# Substitutions in a nanobody against a SnoaL-like protein

The target was a SnoaL-like domain-containing protein from Actinomycetes. Its binding site was a largely hydrophobic pocket between helices and strands, bordered by loops.

Target sequence: MTLDPDAVVRRLQECFNTRQFDQADELHTPNFFSHALGTTGFDAGKSVWRSLVTQFPDIRVVAEDVLVDRDRVAVRSSVEGLPVADGGPSPMMIEIFRIDNGRIAENWAVGTGLPYSAETL

Starting nanobody (VHH): QVQLVESGGGMVQPGGSLRLSCAASGFTLRYYDMSWVRRAPGKGPEWVSTIRPSDGSINYADSVKGRFTISRDNAKNTLYLQMNSLKPEDTALYYCAAKLPQWGIFHWGQGTQVTVSS

Folding the sequences together gives this model.
Amino acid sequence: MTLDPDAVVRRLQECFNTRQFDQADELHTPNFFSHALGTTGFDAGKSVWRSLVTQFPDIRVVAEDVLVDRDRVAVRSSVEGLPVADGGPSPMMIEIFRIDNGRIAENWAVGTGLPYSAETL
Amino acid sequence: QVQLVESGGGMVQPGGSLRLSCAASGFTLRYYDMSWVRRAPGKGPEWVSTIRPSDGSINYADSVKGRFTISRDNAKNTLYLQMNSLKPEDTALYYCAAKLPQWGIFHWGQGTQVTVSS
């Protein structure tokens, strides 16, 4: 059963939001490469997920825009459950996924973080 | 919880050397962009060096190239900065920082003071 490209990515976010981390393994190709981490395989990303949930128990991702072009999916997501600077924007991320035969083969990602002032340093 | 603890600072004469350490807890250091940043008296933060999580790609500020070396020990979950040929201009509070670019997450330590003077 091959999921549409956007359905694969939405299932990935569901796995994160419901803490079903091992269930996300099957959403990736065996040679999945993360450009965000510089790693092959999903194990590194899964470890990051576990660390994030430990530090921020209420963290969630909410897809705001999902754009599909052939085998590529671009997702703009808001991130809930992270501290937000007073009066600042909510954290967000933009991800690009390449889908190969119903599974994630590559990703690229960048997000916004908590703003720091020079006085915080 | 997440913590970064810098150590190894101190007073040294010009031309001397110091090695800074940054011990990470509550997260796995090798998955983060790890940086050294310094803040000289009366100035804002200045980026010094970064080591990337993947194959360990390394970049330096021009002001420290050839004198400073960033490294990490994944087994000890610790980041290092070897500082050689120190100059008075290197006097600053040195922080390590951890960044997850995908999530825009930053963690900073409290810093360790380096003072280079005659």
């Amino acid at each position: 059963m091959t999921l549409d490209p956007d359905a694969v990515v939405r299932r990935l976010q569901e796995c994160f939001n419901t803490r079903q981390f091992d269930q996300a393994d099957e959403l990736h190709t065996p040679n999945f490469f993360s450009h965000a981490l510089g790693t092959t395989g999903f194990d590194a990303g899964k470890s990051v997920w576990r660390s994030l949930v430990t530090q921020f128990p209420d963290i969630r991702v909410v897809a705001e825009d999902v754009l599909v072009d052939r085998d590529r999916v671009a997702v703009r997501s808001s991130v809930e459950g992270l501290p937000v600077a007073d009066g600042g924007p909510s954290p967000m991320m933009i991800e690009i996924f390449r889908i190969d035969n119903g599974r994630i083969a590559e990703n690229w990602a960048v997000g916004t973080g908590l703003p720091y002032s020079a006085e915080t340093l | 919880q997440v913590q970064l603890v810098e150590s190894g600072g101190g007073m040294v004469q010009p031309g001397g050397s110091l090695r800074l350490s940054c011990a990470a807890s509550g997260f796995t250091l090798r998955y983060y962009d790890m940086s050294w940043v310094r803040r000289a008296p009366g100035k804002g933060p200045e980026w010094v060096s970064t080591i990337r999580p993947s194959d360990g790609s390394i970049n330096y500020a021009d002001s420290v190239k050839g004198r400073f070396t960033i490294s990490r020990d994944n087994a000890k979950n610790t980041l290092y900065l070897q500082m050689n040929s120190l100059k008075p201009e290197d006097t600053a509070l040195y922080y390590c920082a951890a960044k997850l670019p995908q999530w825009g997450i930053f963690h900073w330590g409290q810093g360790t003071q380096v003072t280079v003077s005659s």

All structures and binding outcomes here were computed, and none was measured experimentally. Residues are numbered sequentially along each chain, not by an antibody scheme. Each candidate was made from and compared with the current lead, initially the starting nanobody.

## The CDR3 tip and the CDR1 edge

The first candidate was Y31S/W103S. In CDR1, Y31 had rested against the target's helical A44, S47 and V48, while W103 in CDR3 had sat among target F16, L52, I59, V61, V79 and M93. Predicted affinity was much lower, and the complex could not be modelled reliably. Serine probably left too little nonpolar surface, though the loss could not be divided between the two positions.

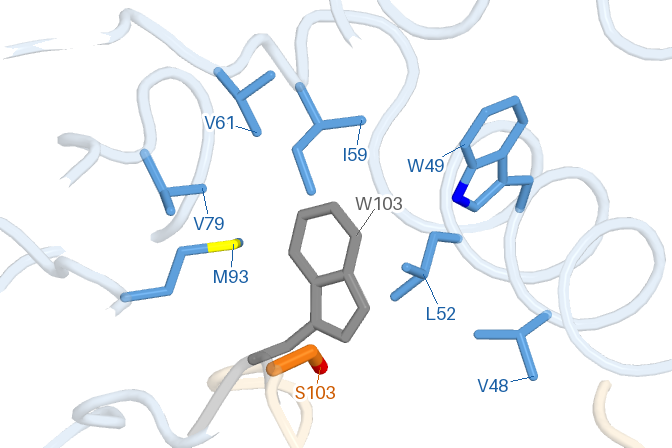
W103S overlaid on the lead's pose near target L52, I59, V79 and M93, with the old side chain gray, the new one orange and target residues blue. Only one of the repeated predictions is pictured each time, with dashes for its possible hydrogen bonds; the discussion ignores those that don't recur across predictions.

W103I changed only the tryptophan in that hydrophobic cluster. Computed binding went down, with no dependable pose. Isoleucine is also nonpolar, so the pocket probably needed the size or flat shape of the indole ring as well.

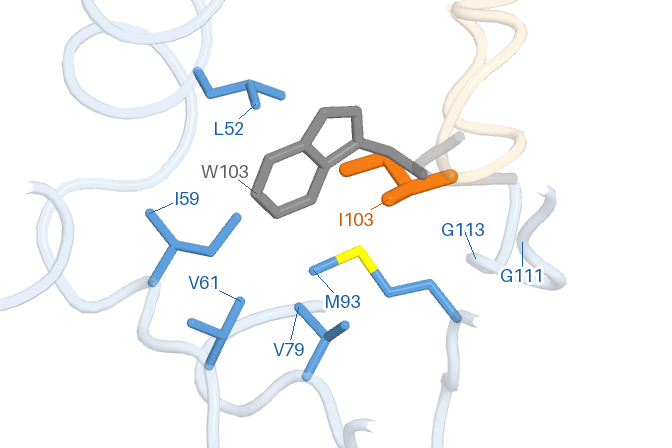
W103I among target L52, I59, V61, V79 and M93.

Q102H/F106V altered CDR3 on either side of the tryptophan. Q102 had hydrogen-bonded to target E95, touched A109 and paired backbones with G111, while F106 had only grazed target L114. This candidate was expected to be a weaker binder, and its placement was uncertain. A rigid histidine may not reach E95 as glutamine did, but the lost phenyl ring could also have mattered.

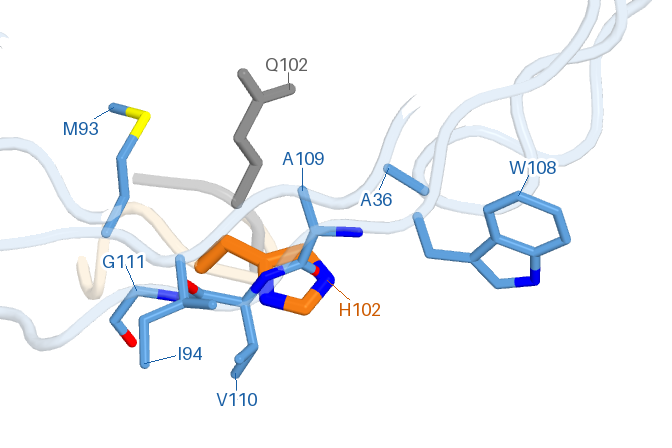
Q102H overlaid on the lead's pose near target M93, A109 and G111.

Q102D/W103M replaced both the glutamine bonded to target E95 and the tryptophan in the pocket. Computed binding fell sharply, leaving no trustworthy model. Aspartate would bring a negative charge near that glutamate, and methionine would fill less of the pocket. Either could have contributed.

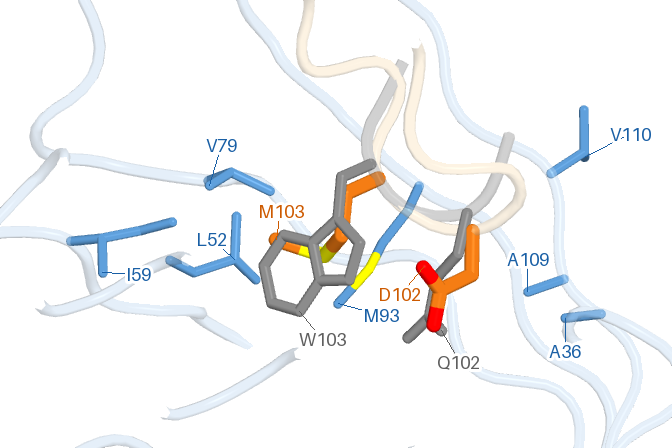
Q102D/W103M near target L52, V79, M93 and A109.

In G26N/L100G, the CDR1 glycine had brushed target S51 and the CDR3 leucine had leaned on target V48. Predicted affinity was lower, and the new contacts could not be established. Glycine at 100 would remove a hydrophobic contact and might loosen the loop, although its effect was not separated from that of G26N.

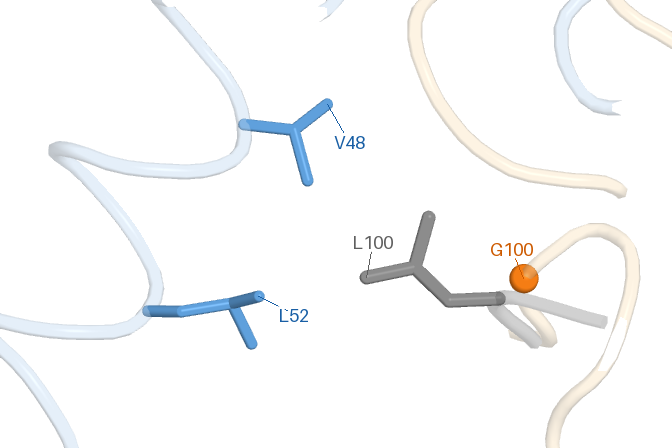
L100G overlaid on the lead's pose beside target V48 and L52.

Y31W/P101V changed the tyrosine against target A44, S47 and V48, along with a CDR3 proline whose backbone had bonded to that of target G111. Computed binding went up, and this became the current lead. W31 touched the same helical residues, while V101 kept the backbone bond and added packing against target A36. That contact, a less constrained backbone or the larger ring could each have helped, so neither substitution could take sole credit.

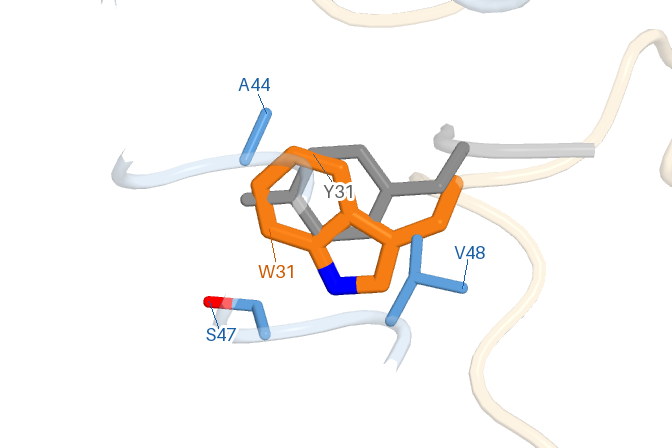
Y31W against target A44, S47 and V48.

## The CDR3 flanks and neighbouring loops

F106Y added a hydroxyl to a CDR3 ring that lay in light contact with target L114 and Y116. Predicted affinity was far lower, and no reliable pose emerged. The hydroxyl may have been hard to accommodate, but such faint contacts did not explain so large a loss.

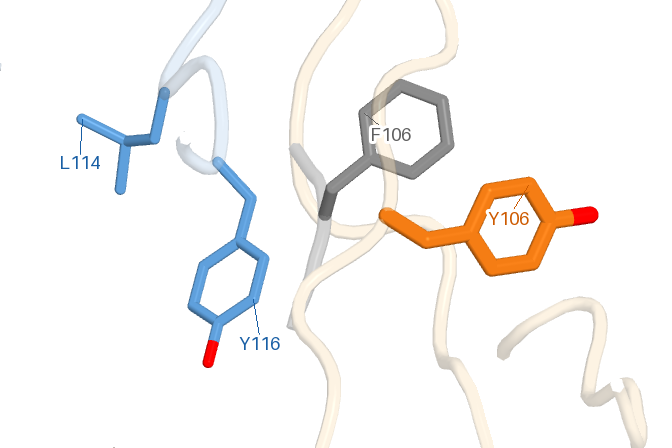
F106Y overlaid on the lead's pose near target L114 and Y116.

L100P replaced a leucine that now touched both V48 and L52 on the target helix. The candidate was expected to be a much weaker binder and could not be placed with confidence. Proline has less reach and restricts the backbone, so it plausibly disturbed both packing and loop shape.

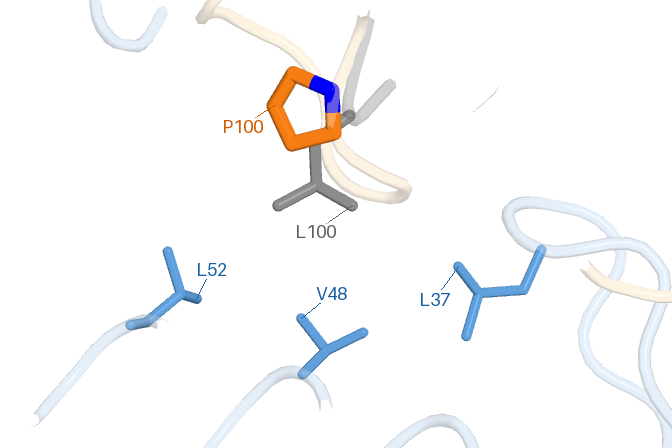
L100P overlaid on the lead's pose near target L37, V48 and L52.

I105V trimmed one carbon from the CDR3 side chain resting on target L114. Computed binding dropped steeply, and the binding geometry was unresolved. Because the chemistry hardly changed, the result suggested a need for isoleucine's full length.

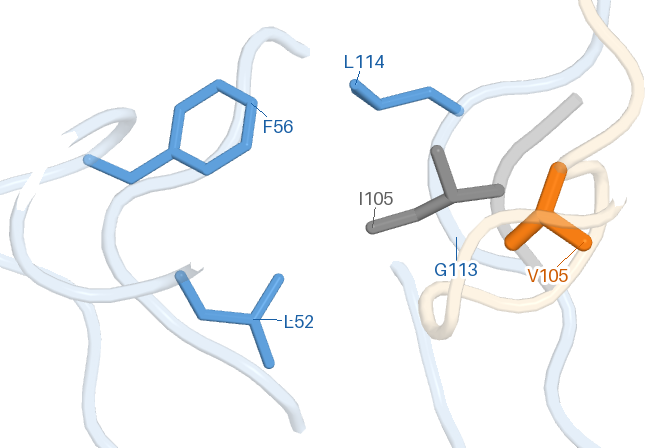
I105V overlaid on the lead's pose near target L52, F56 and L114.

Next came R52L/V101D. R52 in CDR2 had hydrogen-bonded to the backbone of target H35 and A36, while V101 had touched target A36 and bonded to G111. Predicted affinity was much lower, with no credible complex to inspect. Leucine cannot make arginine's side-chain bonds, and aspartate would put a charge at a nonpolar contact. Either might have been responsible.

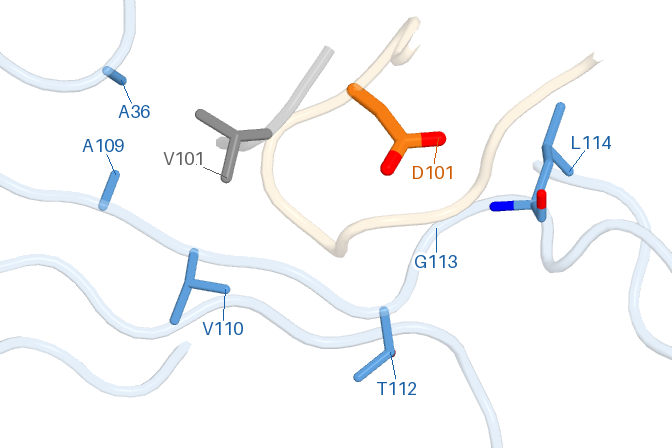
V101D overlaid on the lead's pose near target A36, A109 and V110.

I105D put a carboxylate where isoleucine had met target L114. Computed binding went far down, and the model gave no firm placement. The likely costs were lost hydrophobic packing and stripping water from a charge.

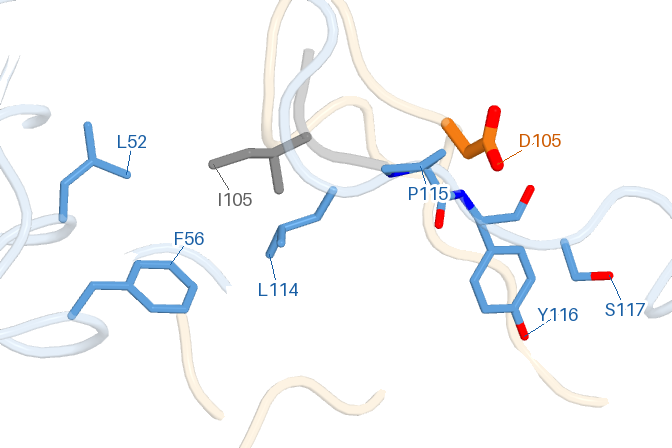
I105D overlaid on the lead's pose near target L52, F56 and L114.

G104R/I105L changed adjacent CDR3 residues that both engaged target L114, the glycine through a backbone hydrogen bond and the isoleucine through packing. A much weaker binder was expected, and its contacts remained uncertain. Arginine may have crowded the closely paired backbones, but the leucine could also have accounted for the loss.

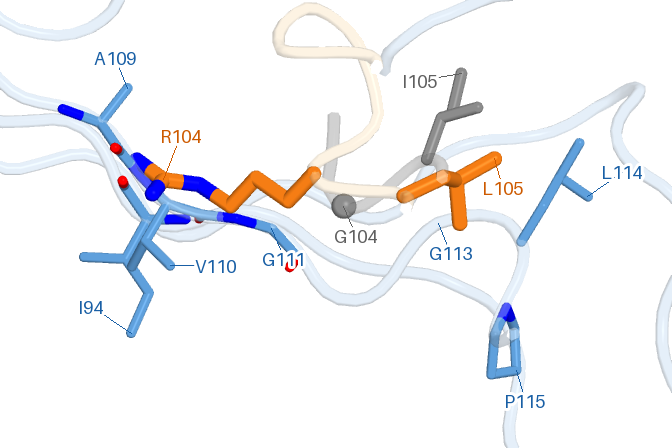
G104R/I105L overlaid on the lead's pose near target G111, G113 and L114.

L100I swapped the leucine on target V48 and L52 for its isomer. Predicted affinity was far lower, without a dependable structure. Isoleucine branches closer to the backbone, which suggested that shape mattered here beyond hydrophobicity.

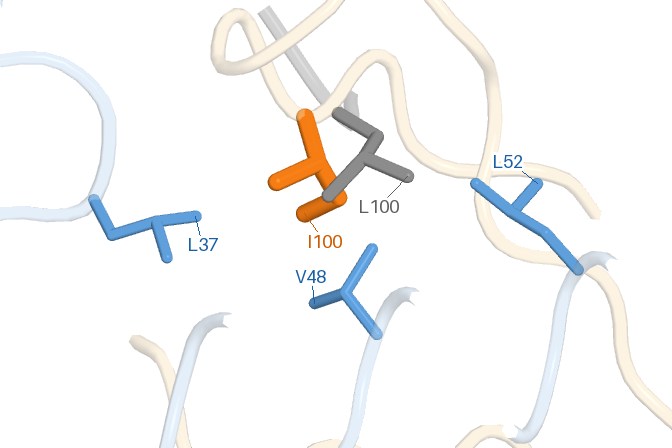
L100I beside target L37, V48 and L52.

I105L, this time alone, made the opposite swap against target L114. Computed binding fell heavily, and no convincing pose was found. The leucine was therefore enough to cause a large loss without G104R. With valine and aspartate also disfavored, position 105 appeared to need both the length and the branching of isoleucine.

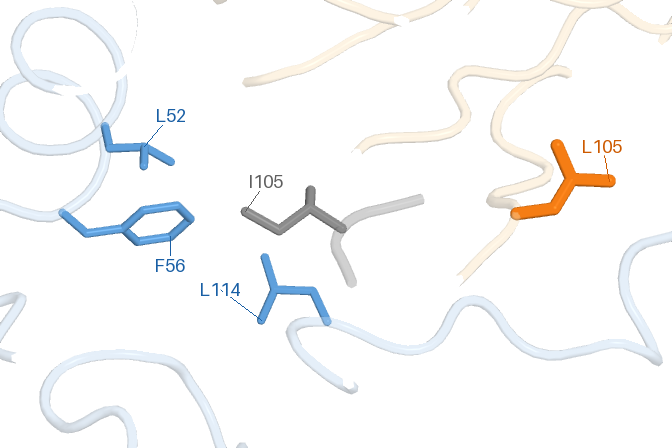
I105L overlaid on the lead's pose near target L52, F56 and L114.

V101M lengthened the residue that touched target A36 and paired backbones with G111. This was expected to be a far weaker binder, and its interface could not be defined. A long, flexible side chain may have fitted poorly where compact proline and valine had both been accommodated.

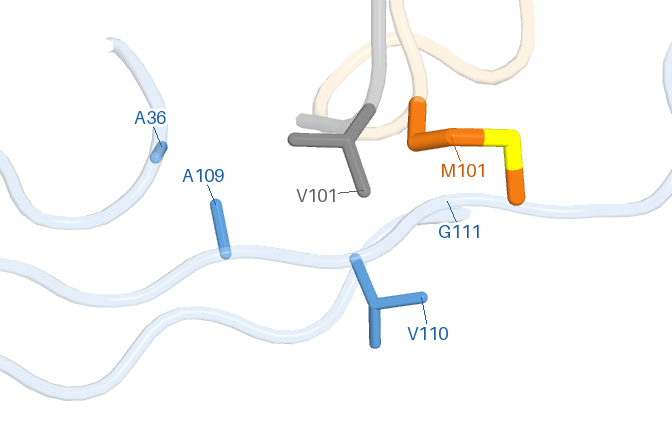
V101M near target A36, A109, V110 and G111.

## CDR1 and CDR2 along the rim

P53A removed a CDR2 proline ring that had rested on target L37. Predicted affinity was higher, so the substitution joined Y31W/P101V in the current lead. A53 only skimmed target A36 and L37, but contacts shifted elsewhere. Binder R30 gained a hydrogen bond to the backbone of target L37, W31 traded target S47 for L37, and framework V2 met target Q55. Meanwhile, binder R52 lost its bonds to target H35 and A36. The benefit probably came from this resettling more than from alanine's own contacts.

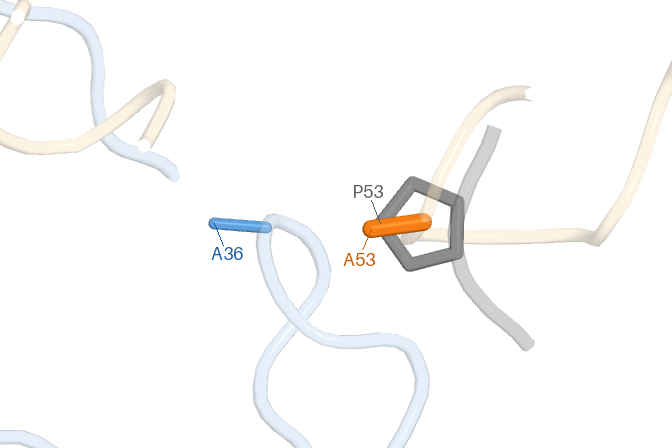
P53A near target A36, with the earlier binder overlaid on the new pose.

W31L reduced the size of a CDR1 side chain that by then touched target L37, T39, A44 and V48. Computed binding went up, making this the current lead. Leucine kept all of those partners except T39. Binder R30 added a hydrogen bond to the backbone of target G38, and Q102 gained packing against target M93. The patch apparently did not require an aromatic ring, and a smaller hydrophobe may have let nearby residues fit better.

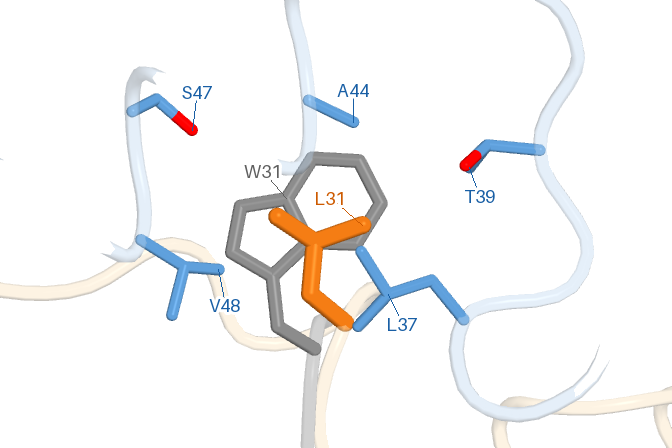
W31L among target L37, T39, A44, S47 and V48.

S54E/G104S changed a CDR2 serine that lightly touched target H35 through G38, and the CDR3 glycine bonded to the backbone of target L114. Predicted affinity was lower. E54 packed against and hydrogen-bonded to target H35, while S104 bonded to the backbone of target G111 and touched G111 and T112. However, binder G26 lost its backbone bond to target S51, L31 lost target V48, and W103 lost its backbone bond to target G113. The new contacts seemingly failed to repay that disruption, though neither substitution was tested alone.

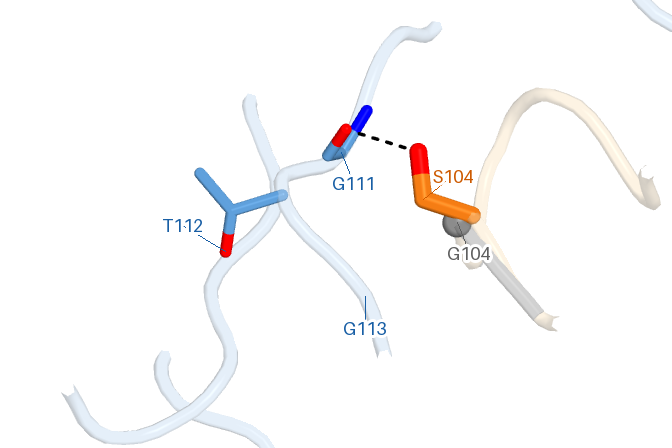
G104S beside target G111, T112 and G113.

R30V/Y32D altered CDR1, where R30 had bonded to the backbone of target L37 and G38, and Y32 had grazed target S51 and Q55. Computed binding went down greatly, with no reliable arrangement of the chains. Valine cannot reproduce arginine's side-chain hydrogen bonds, and replacing tyrosine with aspartate may also have unsettled the loop.

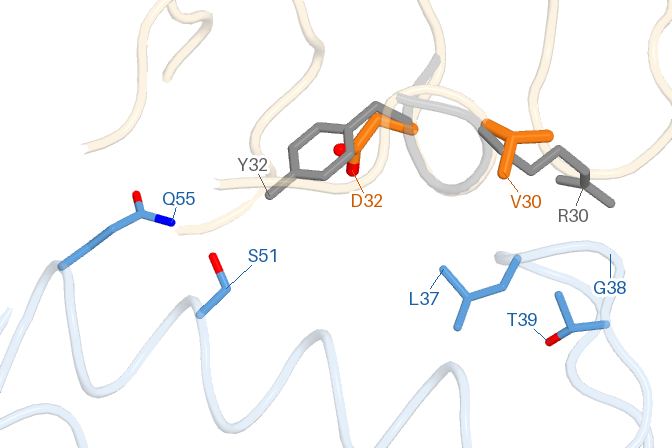
R30V/Y32D overlaid on the lead's pose near target L37, G38, S51 and Q55.

## The whole interface

The best design carried Y31L/P53A/P101V relative to the start. Its predicted affinity was much higher than the starting nanobody's, and its interface was modelled with confidence.

Final sequence: QVQLVESGGGMVQPGGSLRLSCAASGFTLRLYDMSWVRRAPGKGPEWVSTIRASDGSINYADSVKGRFTISRDNAKNTLYLQMNSLKPEDTALYYCAAKLVQWGIFHWGQGTQVTVSS

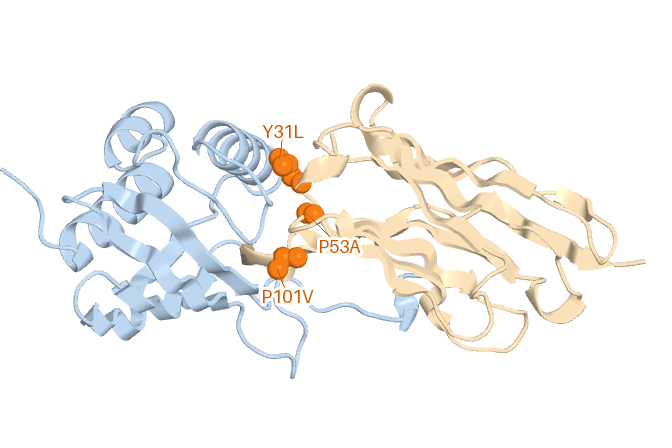
The whole final complex, with the target pale blue, the binder pale orange and the side chains of Y31L/P53A/P101V as orange spheres.

The predictions favored a CDR3 that filled the pocket while pairing its backbone with the target's. W103 supplied a large aromatic group among target F16, L52, I59, V61, V79 and M93, and Q102 offered a neutral hydrogen-bonding partner to target E95. The backbone of binder residues 101 to 104 bonded to target G111, G113 and L114, with a compact valine at 101 and glycine at 104. On the flanks, exact hydrophobic shapes were preferred: leucine at 100 against target V48 and L52, isoleucine at 105 against F56, L82 and L114, and phenylalanine at 106 against Y116.

At the rim, the predictions favored a medium-sized hydrophobe at 31 and a small alanine at 53, with R30 reaching the backbone of target L37 and G38. Binder H107 bonded to target Q55, and framework R39, P45, Y95 and W108 gathered around target L121, but those positions were never varied.

The changes to avoid, by these predictions, were shrinking W103, lengthening V101, adding a hydroxyl to F106, and even conservative swaps at 100 or 105. Every candidate that put a new charge into CDR3 also had lower predicted affinity, although only I105D tested one in isolation.